The starting design is a nanobody directed at an HTH-type FeoC domain-containing transcriptional regulator from Sutterella sp. AM11-39. All structures and binding outcomes here are computer predictions, not measurements.

Target: MSLLMDIQDYLRRYGTATQPELAQQFRTTFEMVEMVAETLRTKGKVRFTKVLPACASGACSGSCAQTPKHDEGKRVPVRVYEWIGTKP

Starting nanobody: QVQLQESGGGLVQAGGSLRLSCAASGRTSNILAMGWFRQAPGKEREFVAAIIRSNGITNYADSVKGRFTISRDNAKNTVYLQMNSLKPEDTAVYYCAALYRLSSGSRAFYWGQGTQVTVSS

Predicted starting complex, target first:
């Protein structure tokens, strides 16, 4: 099963997912999620917002404590993907 | 900043093969992943294949899996797409893409100008 179809089915089922959630769920990297999900974005099936470390200020859901680091030595924004396509 | 230059596109009969190349220049050390997308007439650009720079892990769209192979030459900052068993539905403009790390820590796509691949039956 392709990663593209896996991400599409997951988002269609659950409505939203964070980039770390998708990477963990499908045993891949943030980078691969971005590469593959670009197709879904250009087709108008998903959109995303960025979540910054401001979630660590205590005003967000329980997932904010996990600030991803990509070995660049800096915290990076993570994407929250939202399904905006039609239901099957 | 990187620039991406595709080559290798052209006209080929169904069942044939082509090899696309994408050479990256500029600040290539900031490239995190490279890959190929394609856009057929009247359709949206779609993912074809990608390779992660740090570990060489690849991923393919279902429509090309088993027929296309992405590879890299780190010394030349170049990625390749070997396309075998080509079908008319593979006809598209093929775009090289690089996922690039900006100084802010955010990531951005850089795109080549595209190379036409036409598969006749």

Numbering runs sequentially along each chain, not by an antibody scheme. The nanobody lies against a target helix. Its A33, F37, F47, A50 and F109 surround target M35, while A50, I52 and N59 meet target M32. In CDR3, R107 forms a salt bridge with target E34, and framework D62 hydrogen-bonds to target S2.

Each mutant is compared with the reference, the best design so far. Swaps are always in the nanobody.

## Mutant 1

What does G105→I do in CDR3?

Prediction: Affinity is essentially unchanged. Glycine only grazes target V76, whereas isoleucine rests on P77. This extra nonpolar contact seems to offer little, and the reference stays.

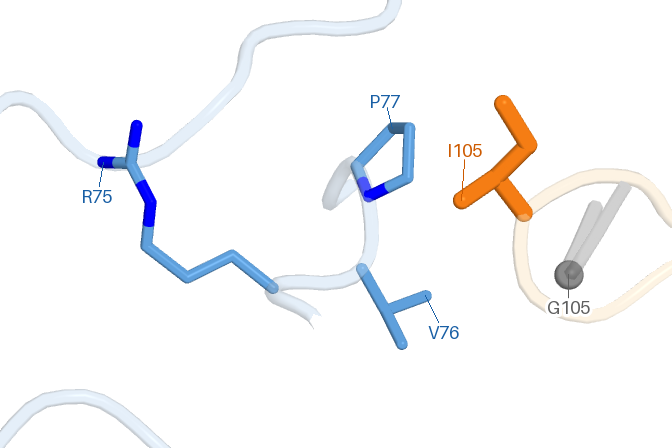
G105→I near target V76 and P77, with the old side chain gray, the new orange and target residues blue. These views use one predicted model apiece and draw its polar contacts as dashes; a bond that most other predictions lack is treated as absent in the text.

## Mutant 2

How do L99→Q and R107→P together affect CDR3?

Prediction: Affinity falls, and no reliable pose emerges. In the reference, L99 lies against target E31 and E34, and R107 pairs with E34. Glutamine adds polarity, while proline removes the charge and constrains the backbone. Either could be responsible.

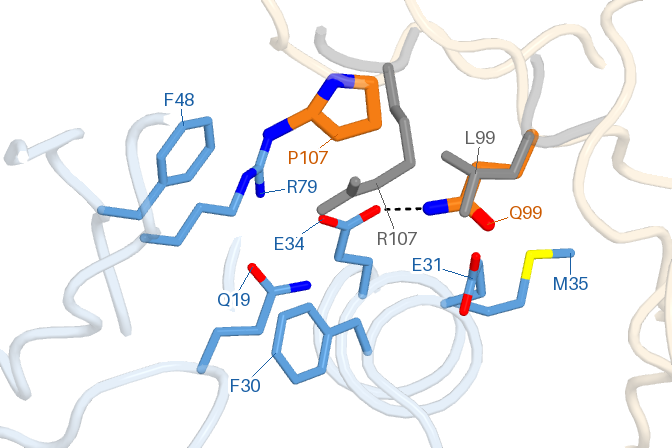
L99→Q and R107→P near target E31, E34 and M35.

## Mutant 3

What follows from N59→L in CDR2?

Prediction: The mutant ranks far lower. Asparagine sits against target L3 and M32, nonpolar neighbors that might seem to suit leucine, yet the mutant finds no dependable placement.

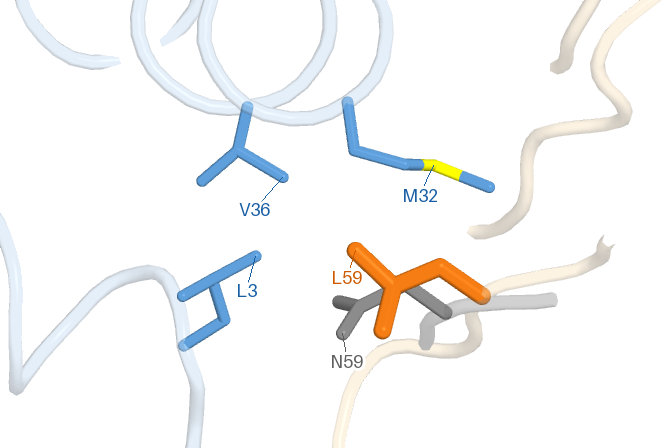
N59→L beside target L3, M32 and V36.

## Mutant 4

What if L32→V in CDR1 accompanies A50→L in CDR2?

Prediction: The pair is expected to reduce affinity sharply, and the pose becomes uncertain. In the reference, L32 touches target E31 and A50 fits against M32 and M35. Leucine may crowd those methionines, though the two swaps cannot be separated.

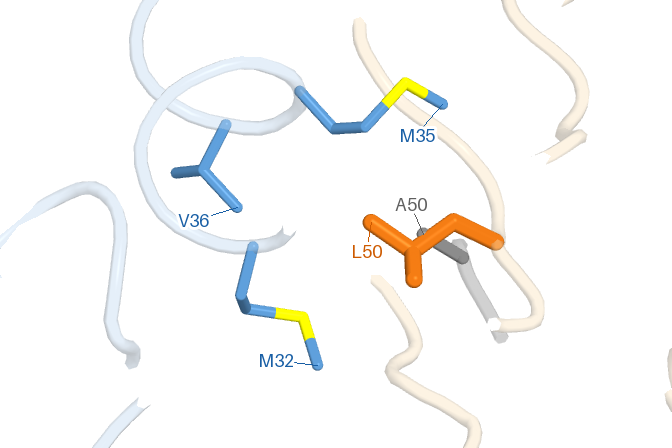
A50→L beside target M32, M35 and V36.

## Mutant 5

Does T58→G in CDR2 matter?

Prediction: It ranks about level with the reference, which stays. Both residues merely brush target M32, so the threonine side chain probably contributes little.

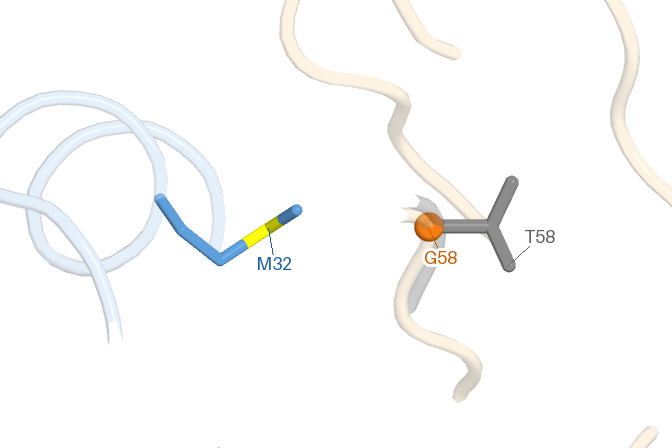
T58→G near target M32.

## Mutant 6

How does G105→D fare in CDR3?

Prediction: Affinity rises, and this becomes the reference. Where glycine skimmed target V76, aspartate rests on P77 and uses its backbone to hydrogen-bond with K50. Isoleucine also reached P77 without benefit, so the new bond, or an acid near the target's basic residues, is the likelier cause. The gain comes despite nanobody R107 approaching the like-charged target R79.

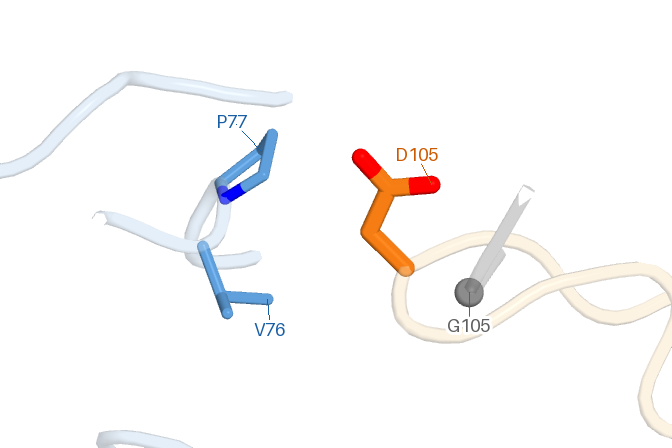
G105→D near target V76 and P77.

## Mutant 7

What does N59→L do with D105 in place?

Prediction: Affinity drops steeply. Leucine keeps asparagine's contacts with target L3 and M32, but nanobody D62 loses a hydrogen bond to S2, and R107 stops packing against E34. Leucine's shape or lack of polar groups may unsettle the wider fit, which would suit both results for this swap.

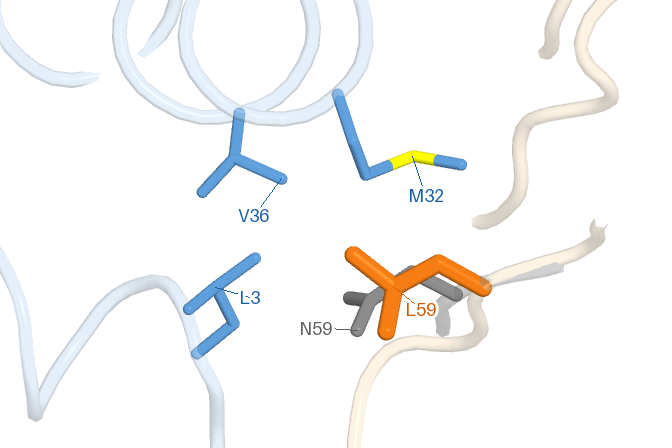
N59→L beside target L3, M32 and V36.

## Mutant 8

What comes of A50→V in CDR2 with S104→T in CDR3?

Prediction: The mutant ranks far lower. Valine still meets target M32 and M35, threonine reaches V76 where serine had no lasting contact, and nanobody L99 gains M35. However, D62 loses a hydrogen bond to target S2. Both enlargements of A50 accompany large losses, suggesting tight space, although neither is tested alone.

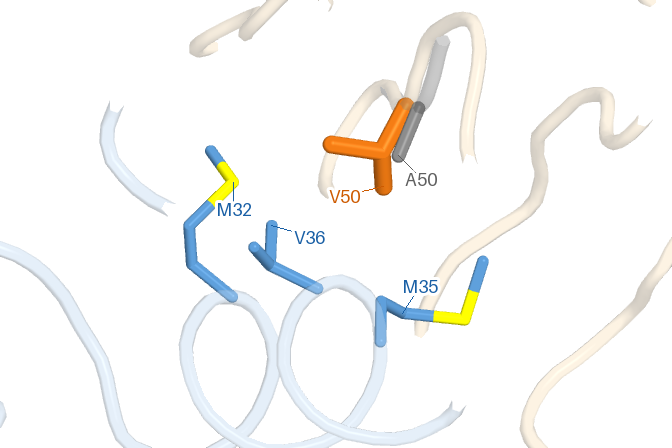
A50→V beside target M32, M35 and V36.

## Mutant 9

What is the effect of F109→K in CDR3?

Prediction: This swap is expected to reduce affinity. Phenylalanine covers target M35 and E38. Lysine forms a salt bridge with E38, but gives up M35 and brings positive charge near R79. The ion pair apparently cannot offset those costs.

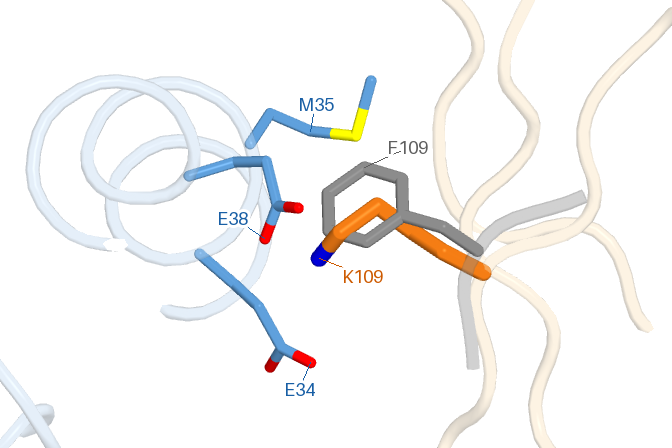
F109→K beside target E34, M35 and E38.

## Mutant 10

How does CDR2 respond to I52→V with S54→R?

Prediction: The pair is expected to enhance affinity and becomes the reference. Valine retains isoleucine's contacts with target E31 and M32. Serine had no stable partner, whereas arginine lies along E31 and forms a salt bridge. Nanobody L32 leaves E31, and R107 gains target F30. Charge pairing is a plausible reason, but neither swap can take sole credit.

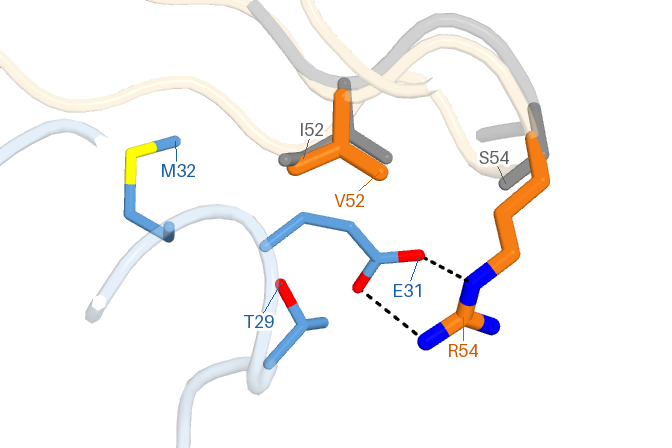
I52→V and S54→R near target T29, E31 and M32.

## Mutant 11

What happens with R54→Y in CDR2 and F109→Y in CDR3?

Prediction: Affinity falls sharply, with no trustworthy pose. Tyrosine cannot reproduce R54's salt bridge to target E31. At 109, it adds a hydroxyl to a ring now lying against target E34, M35 and E38. Each swap's share is unknown.

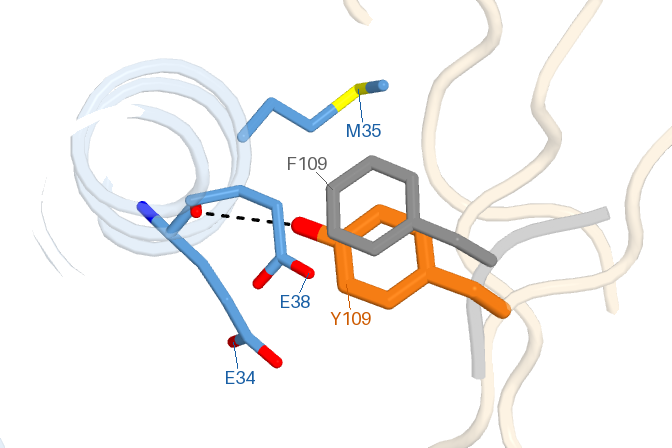
F109→Y beside target E34, M35 and E38.

## Mutant 12

How do L102→I and F109→H fare in CDR3?

Prediction: They rank far lower. Neither residue at 102 holds a target contact. Histidine keeps target E34 and E38 but loses M35, which nanobody L99 picks up. The D105 bond to target K50 disappears, as do R107's hydrogen bond to Q19 and its packing on E34. The smaller, more polar ring may support the loop poorly.

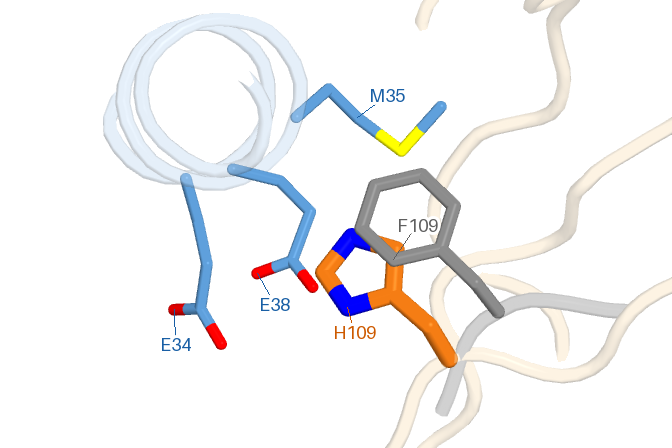
F109→H beside target E34, M35 and E38.

## Mutant 13

What about F109→P alone?

Prediction: Affinity is much reduced, and the pose cannot be placed with confidence. Proline lacks the broad ring that spans target E34, M35 and E38, and may also distort CDR3.

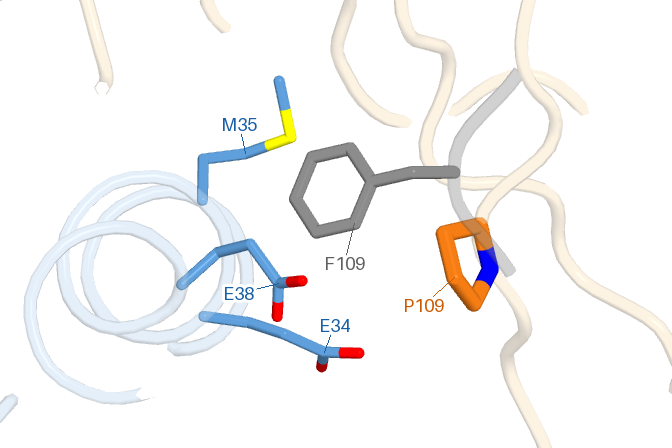
F109→P beside target E34, M35 and E38.

## Mutant 14

What if T58→I in CDR2 accompanies F109→H?

Prediction: Again the mutant ranks far lower. Position 58 still only grazes target M32, while histidine keeps E34 and E38 without M35. Nanobody R107 trades its hydrogen bond to target Q19 for one to the P77 backbone. Histidine is common to two large losses, making it the likely cause.

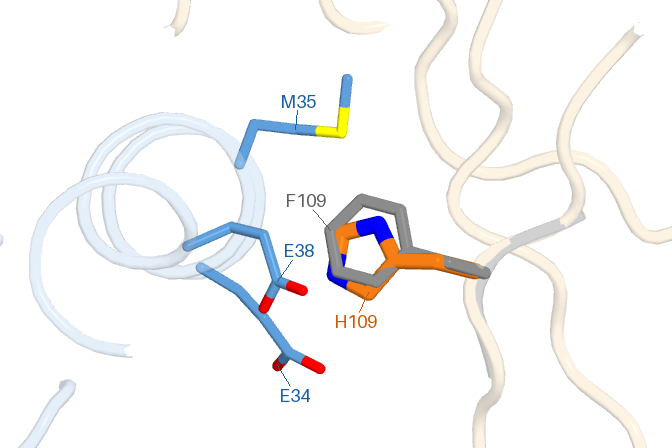
F109→H near target E34, M35 and E38, with the old binder laid onto the new pose.

## Mutant 15

What does S106→T do in CDR3?

Prediction: Affinity holds about steady, and the reference stays. Threonine hydrogen-bonds to target K50, which serine scarcely reaches. That bond may be little better than one to water.

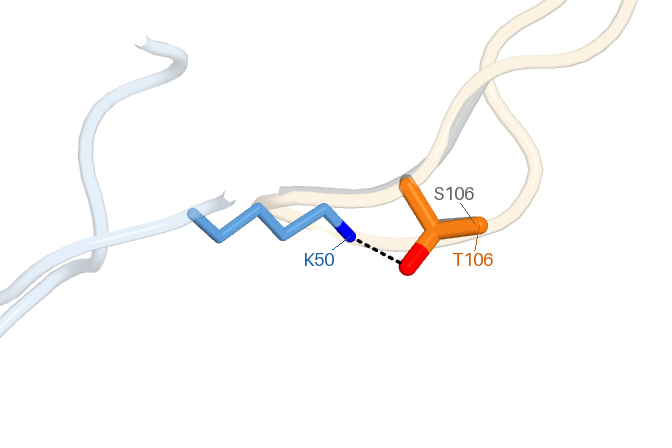
S106→T near target K50.

## Mutant 16

How does G35→R in CDR1 fare?

Prediction: It is expected to reduce affinity greatly. Glycine lightly touches target M35. With arginine the nanobody docks differently, the new side chain hydrogen-bonding to target T16 and pairing with E21. The original pose probably has no room for it.

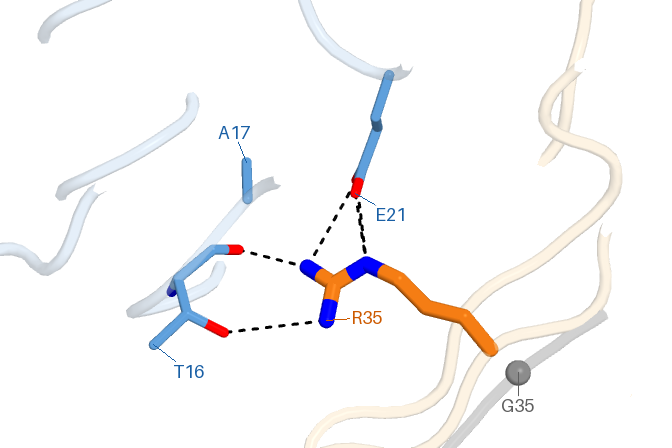
G35→R with target T16, A17 and E21, with the old binder laid onto the new pose.

## Mutant 17

And G35→L at the same position?

Prediction: This ranks far lower too, without a settled pose. Leucine is uncharged, so bulk is the simplest shared explanation: glycine seems to leave space for target M35.

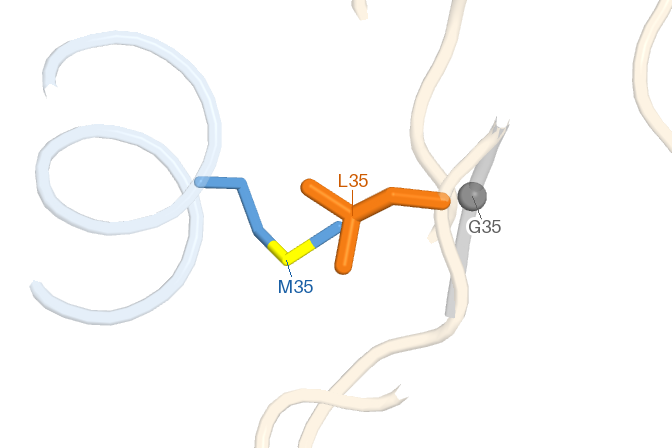
G35→L near target M35, with the mutant laid onto the earlier design's pose.

## Mutant 18

What follows from R54→S with I57→S in CDR2?

Prediction: The ranking barely moves, and the reference stays. The salt bridge to target E31 goes, while position 57 loses its faint touch on T29 but still brushes M32. Nanobody L32 returns to E31, R107 leaves target F30, and F109 leaves E34. The salt bridge therefore looks dispensable here, so V52 may have contributed to the earlier gain, unless S57 compensates.

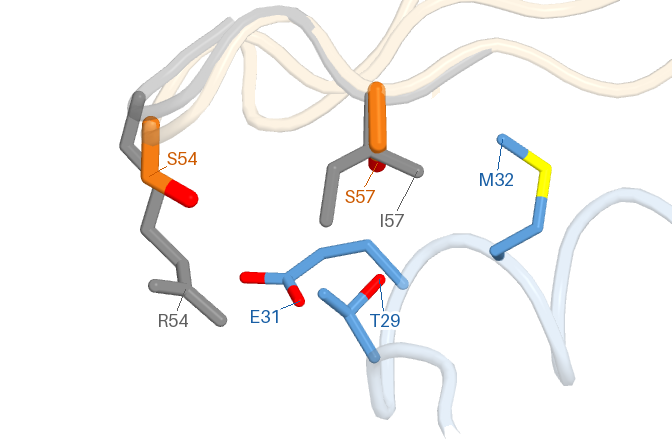
R54→S and I57→S near target T29, E31 and M32.

## Mutant 19

What does A33→N do in CDR1?

Prediction: Affinity falls steeply, and no convincing pose remains. Alanine sits against target M35, where a larger, polar amide probably fits badly.

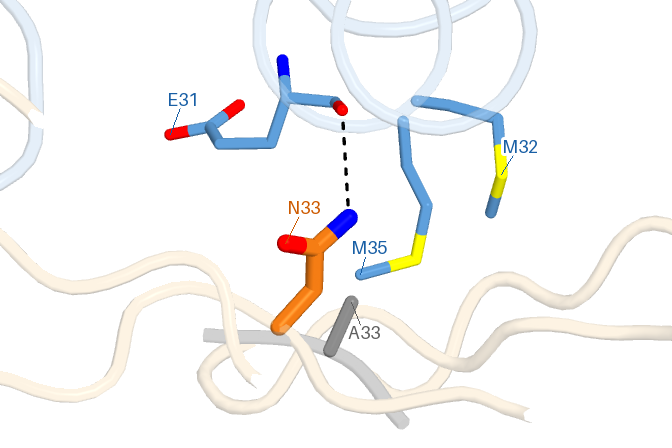
A33→N near target E31, M32 and M35.

## What the predictions favor

The best design is mutant 10, carrying I52→V, S54→R and G105→D. It ranks far higher than the start, with moderate confidence in its predicted interface.

Final nanobody: QVQLQESGGGLVQAGGSLRLSCAASGRTSNILAMGWFRQAPGKEREFVAAIVRRNGITNYADSVKGRFTISRDNAKNTVYLQMNSLKPEDTAVYYCAALYRLSSDSRAFYWGQGTQVTVSS

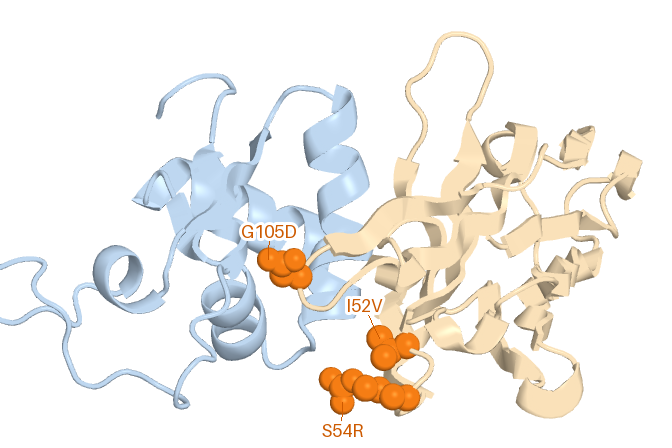
The final complex, with the target pale blue, the nanobody pale orange and side chains that differ from the start as orange spheres.

The predictions favor a close, nonpolar fit around target M32 and M35. On the nanobody, that means alanine at 33, glycine at 35, probably alanine at 50, and phenylalanine at 109. Asparagine is preferred to leucine at 59. Framework F37 and F47 also meet target M35, but are untested.

Around this core, the predictions favor aspartate at 105, whose backbone bonds to target K50, and V52 with R54 beside target E31, though the arginine appears replaceable. L99 and R107, both against target E34, are best retained on the evidence of one joint swap. Positions 58 and 106 tolerate the single swaps tried, without benefit.

Avoid crowding the target's methionines or giving up F109's contact with M35. An added hydrogen bond or salt bridge does not by itself raise predicted affinity.